# Design review: a minibinder for a YtoQ family protein

The target was a bacterial YtoQ family protein.

Target sequence: MSDEKRVRDDLIIYAAGEIHSDWRDQLRGHLEELGIDIHVVGPQEVHDRSDSVGEDILGEQPAPVYRDLMGARVNTLRTRVLMQRADVCVAYFGPKYKQWNTALDAGAAIASGVPLILVRSEENVHALKELDALASLTVETLEQAAQAVAYIFE

Starting binder sequence: GKPELLFEDDFPGNTIMAPIRNGDYGYIIFIMDNPVLMFKFDEDGEILEAYTVPLPKPLTPEEKRELLEEIMENGDIDKFLDELENQ

The predicted pose of the binder on its target:
Amino acid sequence: MSDEKRVRDDLIIYAAGEIHSDWRDQLRGHLEELGIDIHVVGPQEVHDRSDSVGEDILGEQPAPVYRDLMGARVNTLRTRVLMQRADVCVAYFGPKYKQWNTALDAGAAIASGVPLILVRSEENVHALKELDALASLTVETLEQAAQAVAYIFE
Amino acid sequence: GKPELLFEDDFPGNTIMAPIRNGDYGYIIFIMDNPVLMFKFDEDGEILEAYTVPLPKPLTPEEKRELLEEIMENGDIDKFLDELENQ
């Protein structure tokens, strides 16, 4: 009874991918269905917040280029801190939206030694083929990614 | 035209991460000890290729910086990386 805690509330997925769809909620839903409680972190999903964070912290900047530079540095620091704490990175290369940030975060995971699960739709198979060699696992769906994560932490 | 470095950042293990614009393409290049990892994008941000360049021996931090400088001086990033792979 006193040792009934089976949920791994200290486990962290870094969920790398676009911030325009609900795919992280879908991933969370699949994990919940499998009975795993794991923290899903990732990039700042509120675009206005991501754009303003440099000025919010350091005050008004003299020109837009300095605002953009400060925002980029703060967001990169965020990624570095969160990635270093992650147990696994799930990188979602879906069929829609720009994939620049997804690639940046996937590369950061590889460079940081964080195990990478690559989720890629069929239209991205050819483009991402060589990344398979650096990923720990490549799957086609978020459900498959959730199944792999759930198994790892059984 | 010449490649334009957008910014760079360092990771543990002295990895250099460098987002680059060159003509109608975007690149994100990770210069690790081994390999070099490159992502290539079209002007709409669609991923065109993820490309790895294995190296005959690990790079030192100074050699990584020199490699980035060579990439930035080259007018054709794709050709340069292909030539690097064939060393």

The structures and binding effects described here, however plausible, were computed rather than measured.

## Round 1

The binder's methionine 17 was changed to isoleucine and phenylalanine 39 to tyrosine. Met17, on strand 2, had touched target Leu104, and Phe39, on strand 4, target Ala103 and Leu131. Once both mutations were introduced, the predicted interaction weakened sharply.

Ile17 hardly reached target Leu104, and although Tyr39 kept its neighbours, binder Ala50 lost its backbone hydrogen bond to target Ala127. Either isoleucine's shorter reach or a hydroxyl in a nonpolar patch could have been responsible. The starting sequence remained the working design.

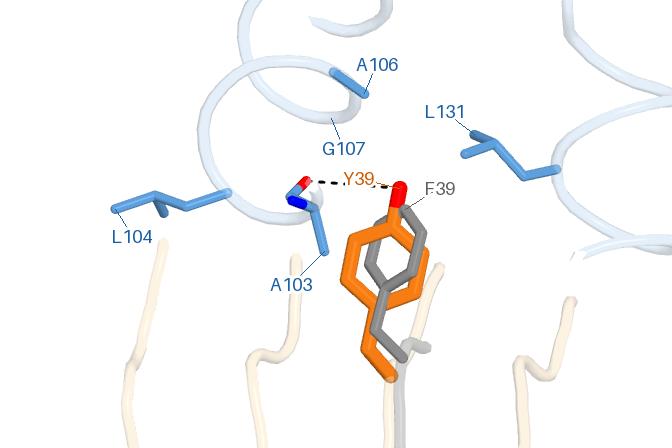
Phenylalanine 39 to tyrosine, with the old side chain gray, the new one orange, and target residues including Ala103 and Leu131 blue. These views use one predicted model apiece and draw its polar contacts as dashes; only those that persist from model to model count as bonds in the text.

## Round 2

The binder received isoleucine 28 to valine and alanine 50 to leucine. Ile28, on strand 3, had rested against target Trp100 and Leu104, while Ala50, on strand 5, had paired backbones with target Ala127 and touched Leu128. With both in place, predicted binding fell steeply.

No reliable bound arrangement emerged, leaving no contacts to explain the loss.

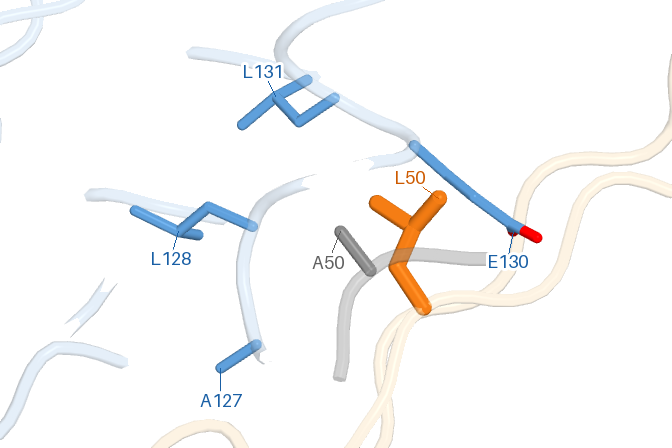
Alanine 50 to leucine, beside target Ala127, Leu128, Glu130 and Leu131.

## Round 3

The binder's tyrosine 27 went to leucine and leucine 37 to lysine. Tyr27, on strand 3, had grazed target Trp100, and Leu37, on strand 4, had met target Leu134. Engineered this way, the binder was predicted to be a far looser partner.

The complex could not be modelled with confidence. A charge facing a hydrophobic surface was a plausible cause, although neither mutation was tested alone.

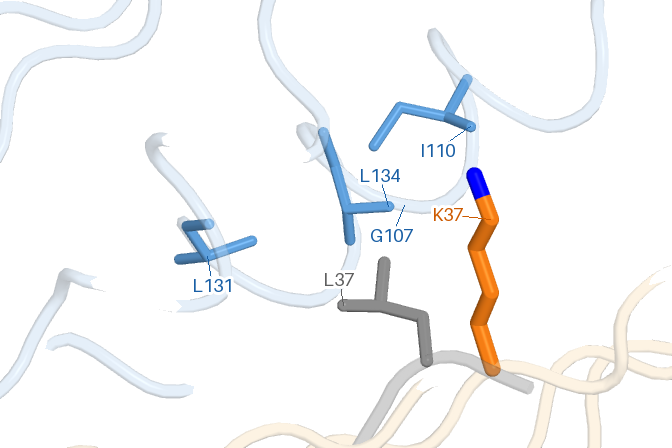
Leucine 37 to lysine, near target Ile110, Leu131 and Leu134.

## Round 4

Alanine 50 to leucine was tried alone, where the binder had met target Ala127 and Leu128. Once it was introduced, the modelled interaction weakened.

Leu50 lay against target Glu130 and Leu131, giving up both the backbone bond and the Leu128 contact. The larger side chain probably displaced strand 5 from the target loop. The loss was milder than in round 2, suggesting that binder Val28 had added harm there.

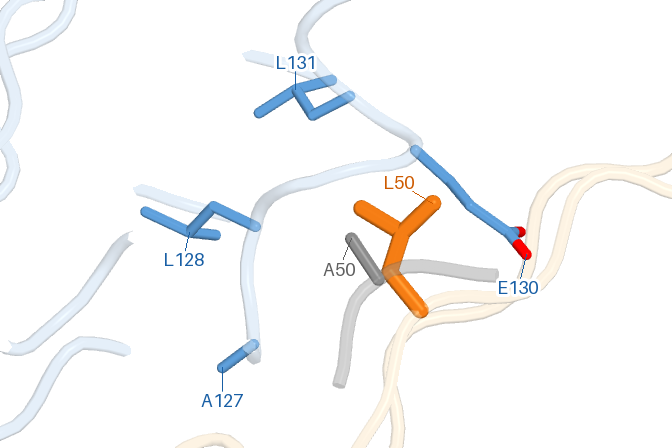
Alanine 50 to leucine, with target Ala127, Leu128, Glu130 and Leu131.

## Round 5

Isoleucine 28 to valine was paired with phenylalanine 39 to tyrosine. Between them, these binder residues had covered target Trp100, Ala103, Leu104 and Leu131. With the pair in place, computed binding dropped greatly.

The binder had no dependable placement on the target. Both mutations had now appeared twice in poor designs, hinting that this patch disfavoured lost bulk or a buried hydroxyl.

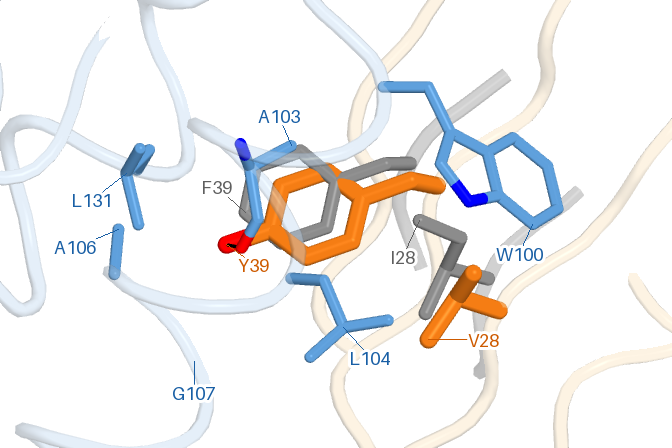
Phenylalanine 39 to tyrosine and isoleucine 28 to valine, near target Trp100, Ala103, Leu104 and Leu131.

## Round 6

The binder's glycine 26 was changed to valine and alanine 50 to glycine. Gly26, on strand 3, had only brushed target Trp100, while Ala50 had engaged target Ala127 and Leu128. So modified, the binder was expected to be a much looser partner.

Val26 reached target Trp100. Gly50 kept the backbone bond but lost target Leu128, and binder Thr52 let go of target Glu130 and Leu134. Removing the methyl group may have loosened strand 5, though Val26 could also have contributed.

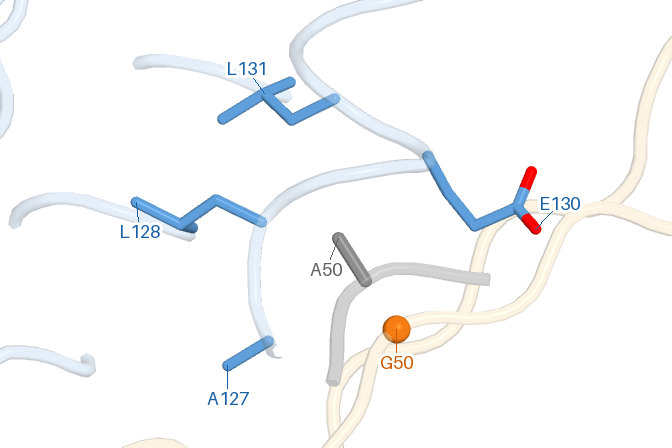
Alanine 50 to glycine, beside target Ala127 and Leu128.

## Round 7

Threonine 52 to valine altered binder strand 5, where threonine had touched target Leu134 and hydrogen-bonded through its backbone to target Glu130. Once it was introduced, the predicted interaction strengthened.

Val52 kept both contacts and also nestled against target Glu130. Exchanging a hydroxyl for a methyl preserved the branched shape and probably suited the nonpolar target Leu134 better. Binder Glu85 now lay near target Glu130 too. This became the working design.

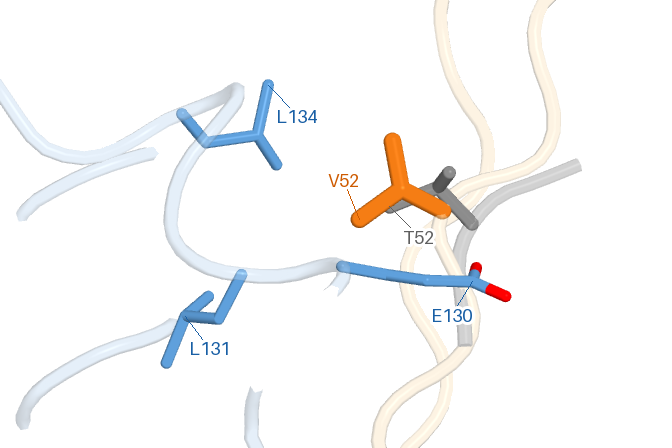
Threonine 52 to valine, beside target Glu130, Leu131 and Leu134.

## Round 8

Glutamate 85 to alanine, in binder helix 2, removed the negative charge near target Glu130. With it in place, predicted binding stayed about level.

Ala85 made no consistent contact with the target. Any repulsion had probably been weak or screened by solvent, and the mutation was not kept.

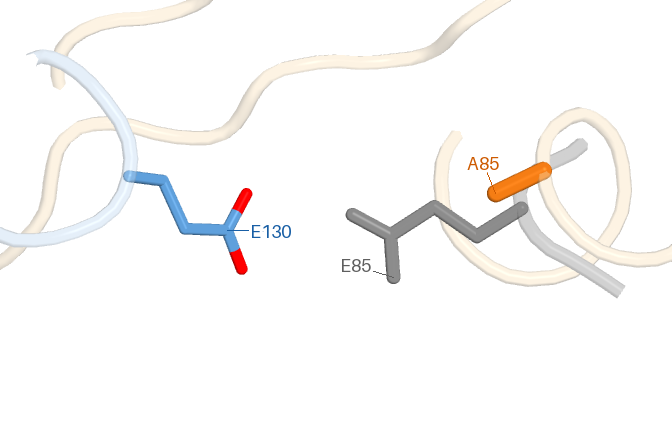
Glutamate 85 to alanine, with target Glu130.

## Round 9

The binder received isoleucine 47 to leucine and tyrosine 51 to arginine. In the working design, loop residue Ile47 had contacted target Gln99 and Leu128, while Tyr51, on strand 5, had skimmed target Glu130. With these engineered in, the binder was modelled as a tighter partner.

Leu47 settled against target Phe93, Ala127 and Leu128, whereas Arg51 still scarcely met target Glu130. Binder Glu85 no longer approached that glutamate. Better hydrophobic fit or a more favourable charge balance could have helped, and both mutations were carried forward.

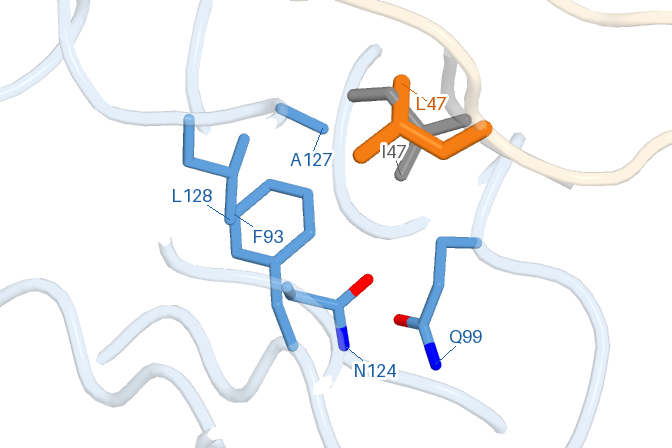
Isoleucine 47 to leucine, among target Phe93, Gln99, Ala127 and Leu128.

## Round 10

The binder's phenylalanine 11 went to leucine and proline 19 to glutamine. Phe11, on strand 1, had covered target Ala108 and Ala111, and Pro19, on strand 2, target Trp100. Once both were introduced, the computed interaction grew stronger.

Leu11 retained both alanine contacts. Gln19 hydrogen-bonded to target Trp100 and lay against it and Leu104. Binder Asp9 gained a salt bridge with target Arg73, and binder Pro12 reached target Ser112. The new hydrogen bond, a strand relieved of proline, or closer seating of strand 1 might each have contributed. Both mutations joined the working design.

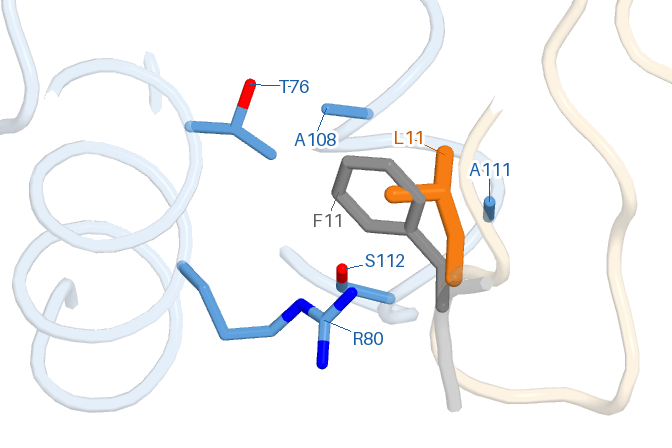
Phenylalanine 11 to leucine, near target Ala108, Ala111 and Ser112.

## Round 11

Aspartate 10 to isoleucine, on binder strand 1, came with leucine 48 to methionine, on strand 5. Asp10 had bonded through its backbone to target Arg80, and Leu48 had grazed target Ala127. With both in place, predicted binding held roughly steady.

The replacements made the same contacts, probably because neither side chain was central to the interface. Neither was retained.

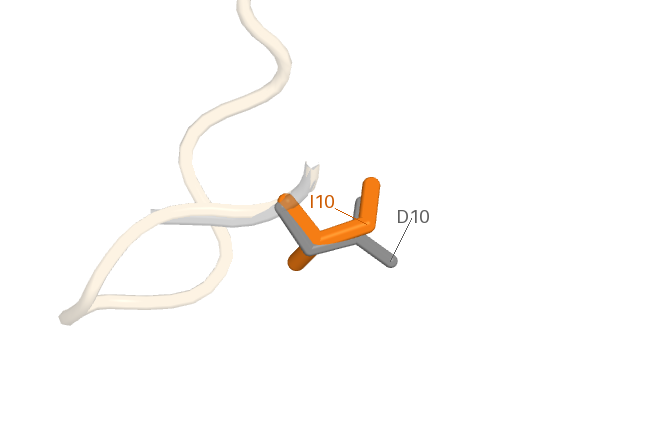
Aspartate 10 to isoleucine, with no target residue near enough to be drawn.

## Round 12

The binder's methionine 32 was changed to phenylalanine and alanine 50 to histidine. Met32, in a loop, had touched target Ile110, and Ala50 target Ala127 and Leu128. Engineered thus, the binder was predicted to be a looser partner.

Phe32 added target Ala111. His50 contacted the target from Ala127 to Leu131 and hydrogen-bonded to that backbone, but the original backbone-to-backbone bond disappeared. The added contacts may not have repaid that loss, although Phe32's share was unresolved. The pair was dropped.

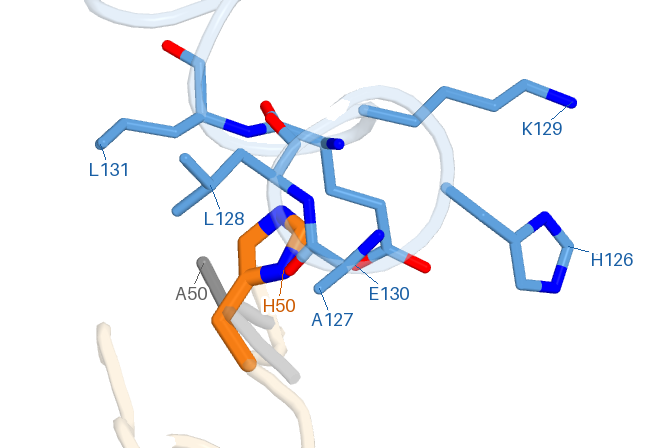
Alanine 50 to histidine, along target His126 through Leu131.

## Round 13

Leucine 37 to phenylalanine enlarged a binder residue that had rested on target Leu131 and Leu134. Once it was introduced, the modelled interaction persisted essentially unaltered.

Phe37 kept target Leu134 and traded Leu131 for Gly107 and Ile110, apparently an even exchange of nonpolar contacts. The working design kept leucine.

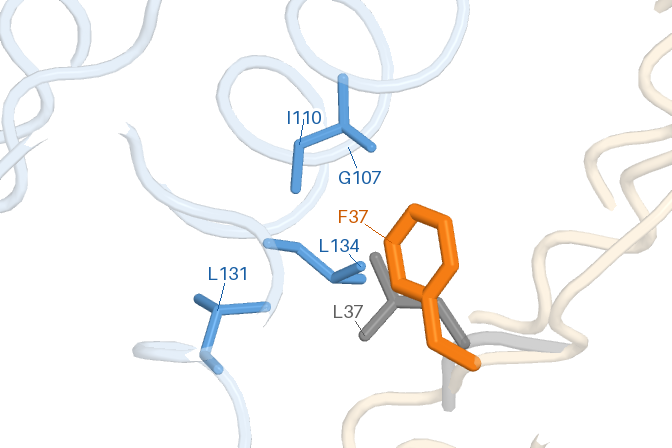
Leucine 37 to phenylalanine, among target Gly107, Ile110, Leu131 and Leu134.

## Round 14

Isoleucine 28 to histidine changed the binder residue facing target Trp100 and Leu104. With it in place, computed binding stayed near its previous level.

His28 kept both neighbours, added target Ala103 and bonded to the backbone of target Trp100, while binder Gln19 lost its own bond to that tryptophan. Gain and loss may have cancelled, and isoleucine stayed.

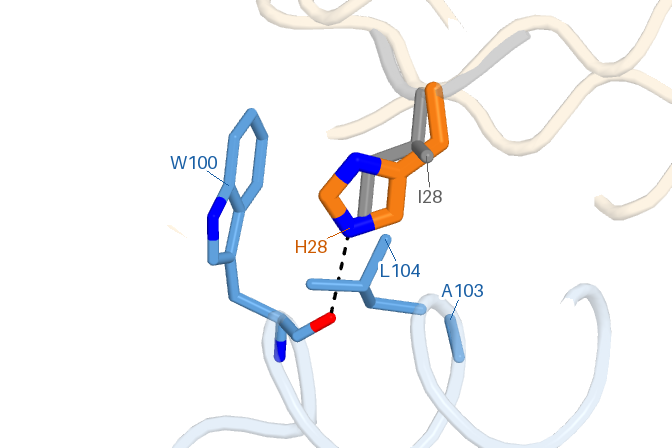
Isoleucine 28 to histidine, beside target Trp100, Ala103 and Leu104.

## Round 15

The binder received leucine 11 to tyrosine and isoleucine 28 to tryptophan. Leu11 had touched target Ala108 and Ala111, and Ile28 target Trp100 and Leu104. Carrying both, the binder was expected to be a looser partner.

Both rings kept those contacts, and Trp28 bonded to the backbone of target Trp100. However, binder Pro12 lost target Ser112, and binder Gln19 lost its hydrogen bond. Crowding at either site was a possible cause, and neither mutation was kept.

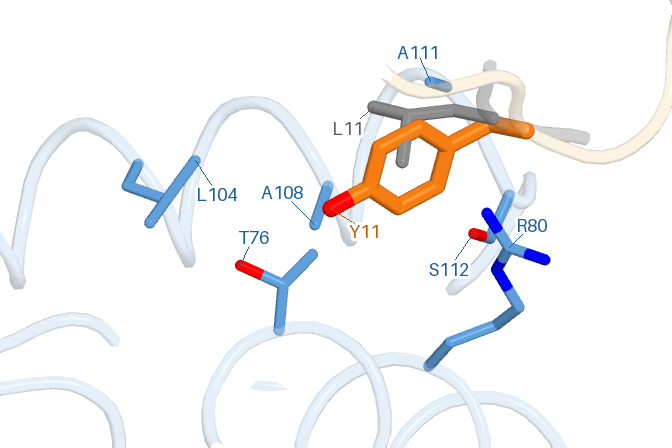
Leucine 11 to tyrosine, near target Ala108, Ala111 and Ser112.

## Round 16

The binder's phenylalanine 41 went to threonine and alanine 50 to phenylalanine. Phe41, on strand 4, had covered target Gln99 and Trp100, and Ala50 had met target Ala127 and Leu128. Once both were introduced, the predicted interaction weakened greatly.

Thr41 held only target Trp100. Phe50 kept the backbone bond but left target Leu128 for Glu130, Leu131 and Leu134. Contacts with target Ile110 and Ala111 were also rearranged, suggesting that lost bulk at one site and added bulk at the other had shifted the binder. The working design was unchanged.

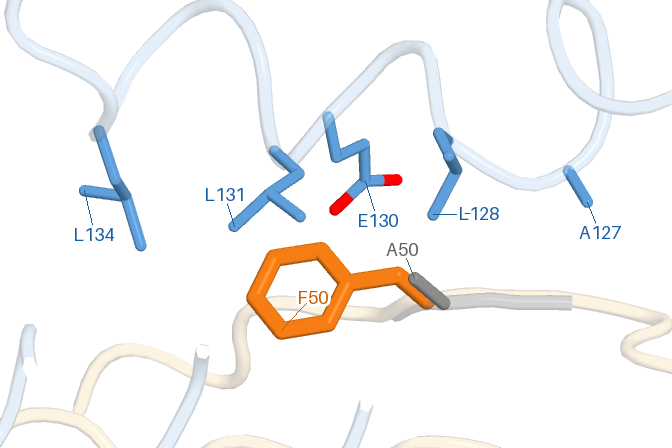
Alanine 50 to phenylalanine, beside target Ala127, Leu128, Glu130, Leu131 and Leu134.

## The final design

The best design came from round 10 and was predicted to bind far better than the start, with a confidently modelled interface. It carried phenylalanine 11 to leucine, proline 19 to glutamine, isoleucine 47 to leucine, tyrosine 51 to arginine and threonine 52 to valine.

Final binder sequence: GKPELLFEDDLPGNTIMAQIRNGDYGYIIFIMDNPVLMFKFDEDGELLEARVVPLPKPLTPEEKRELLEEIMENGDIDKFLDELENQ

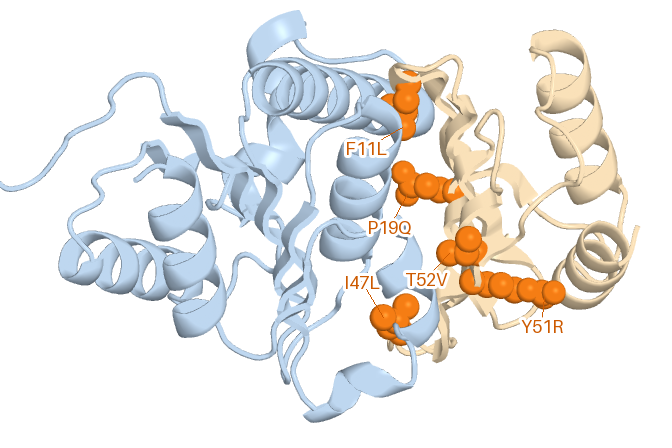
The whole final complex, with the target pale blue, the binder pale orange, and side chains that differ from the start as orange spheres.

## What the target wanted from a binder

The predictions favoured a largely hydrophobic sheet laid across the target's helices. Binder Met17, Ile28, Phe30, Phe39 and Phe41 covered the region around target Trp100, Ala103 and Leu104, while binder Leu37 and Val52 met target Leu134. Val52 was the only gain isolated by a single mutation. Leu11 with Gln19, and Leu47 with Arg51, were favoured as pairs. The binder also tolerated phenylalanine at 37 and histidine at 28, and changes at 10, 48 and 85 made little difference.

Binder position 50 appeared to need alanine, the only residue tried that kept both the backbone pairing with target Ala127 and the contact with target Leu128. The predictions argued against leucine there, and against designs carrying glycine or a ring at that position. With less certainty, because each came with another mutation, they also disfavoured binder Val28, Lys37, Tyr39 and Thr41, and large aromatic rings at 11 and 28 together.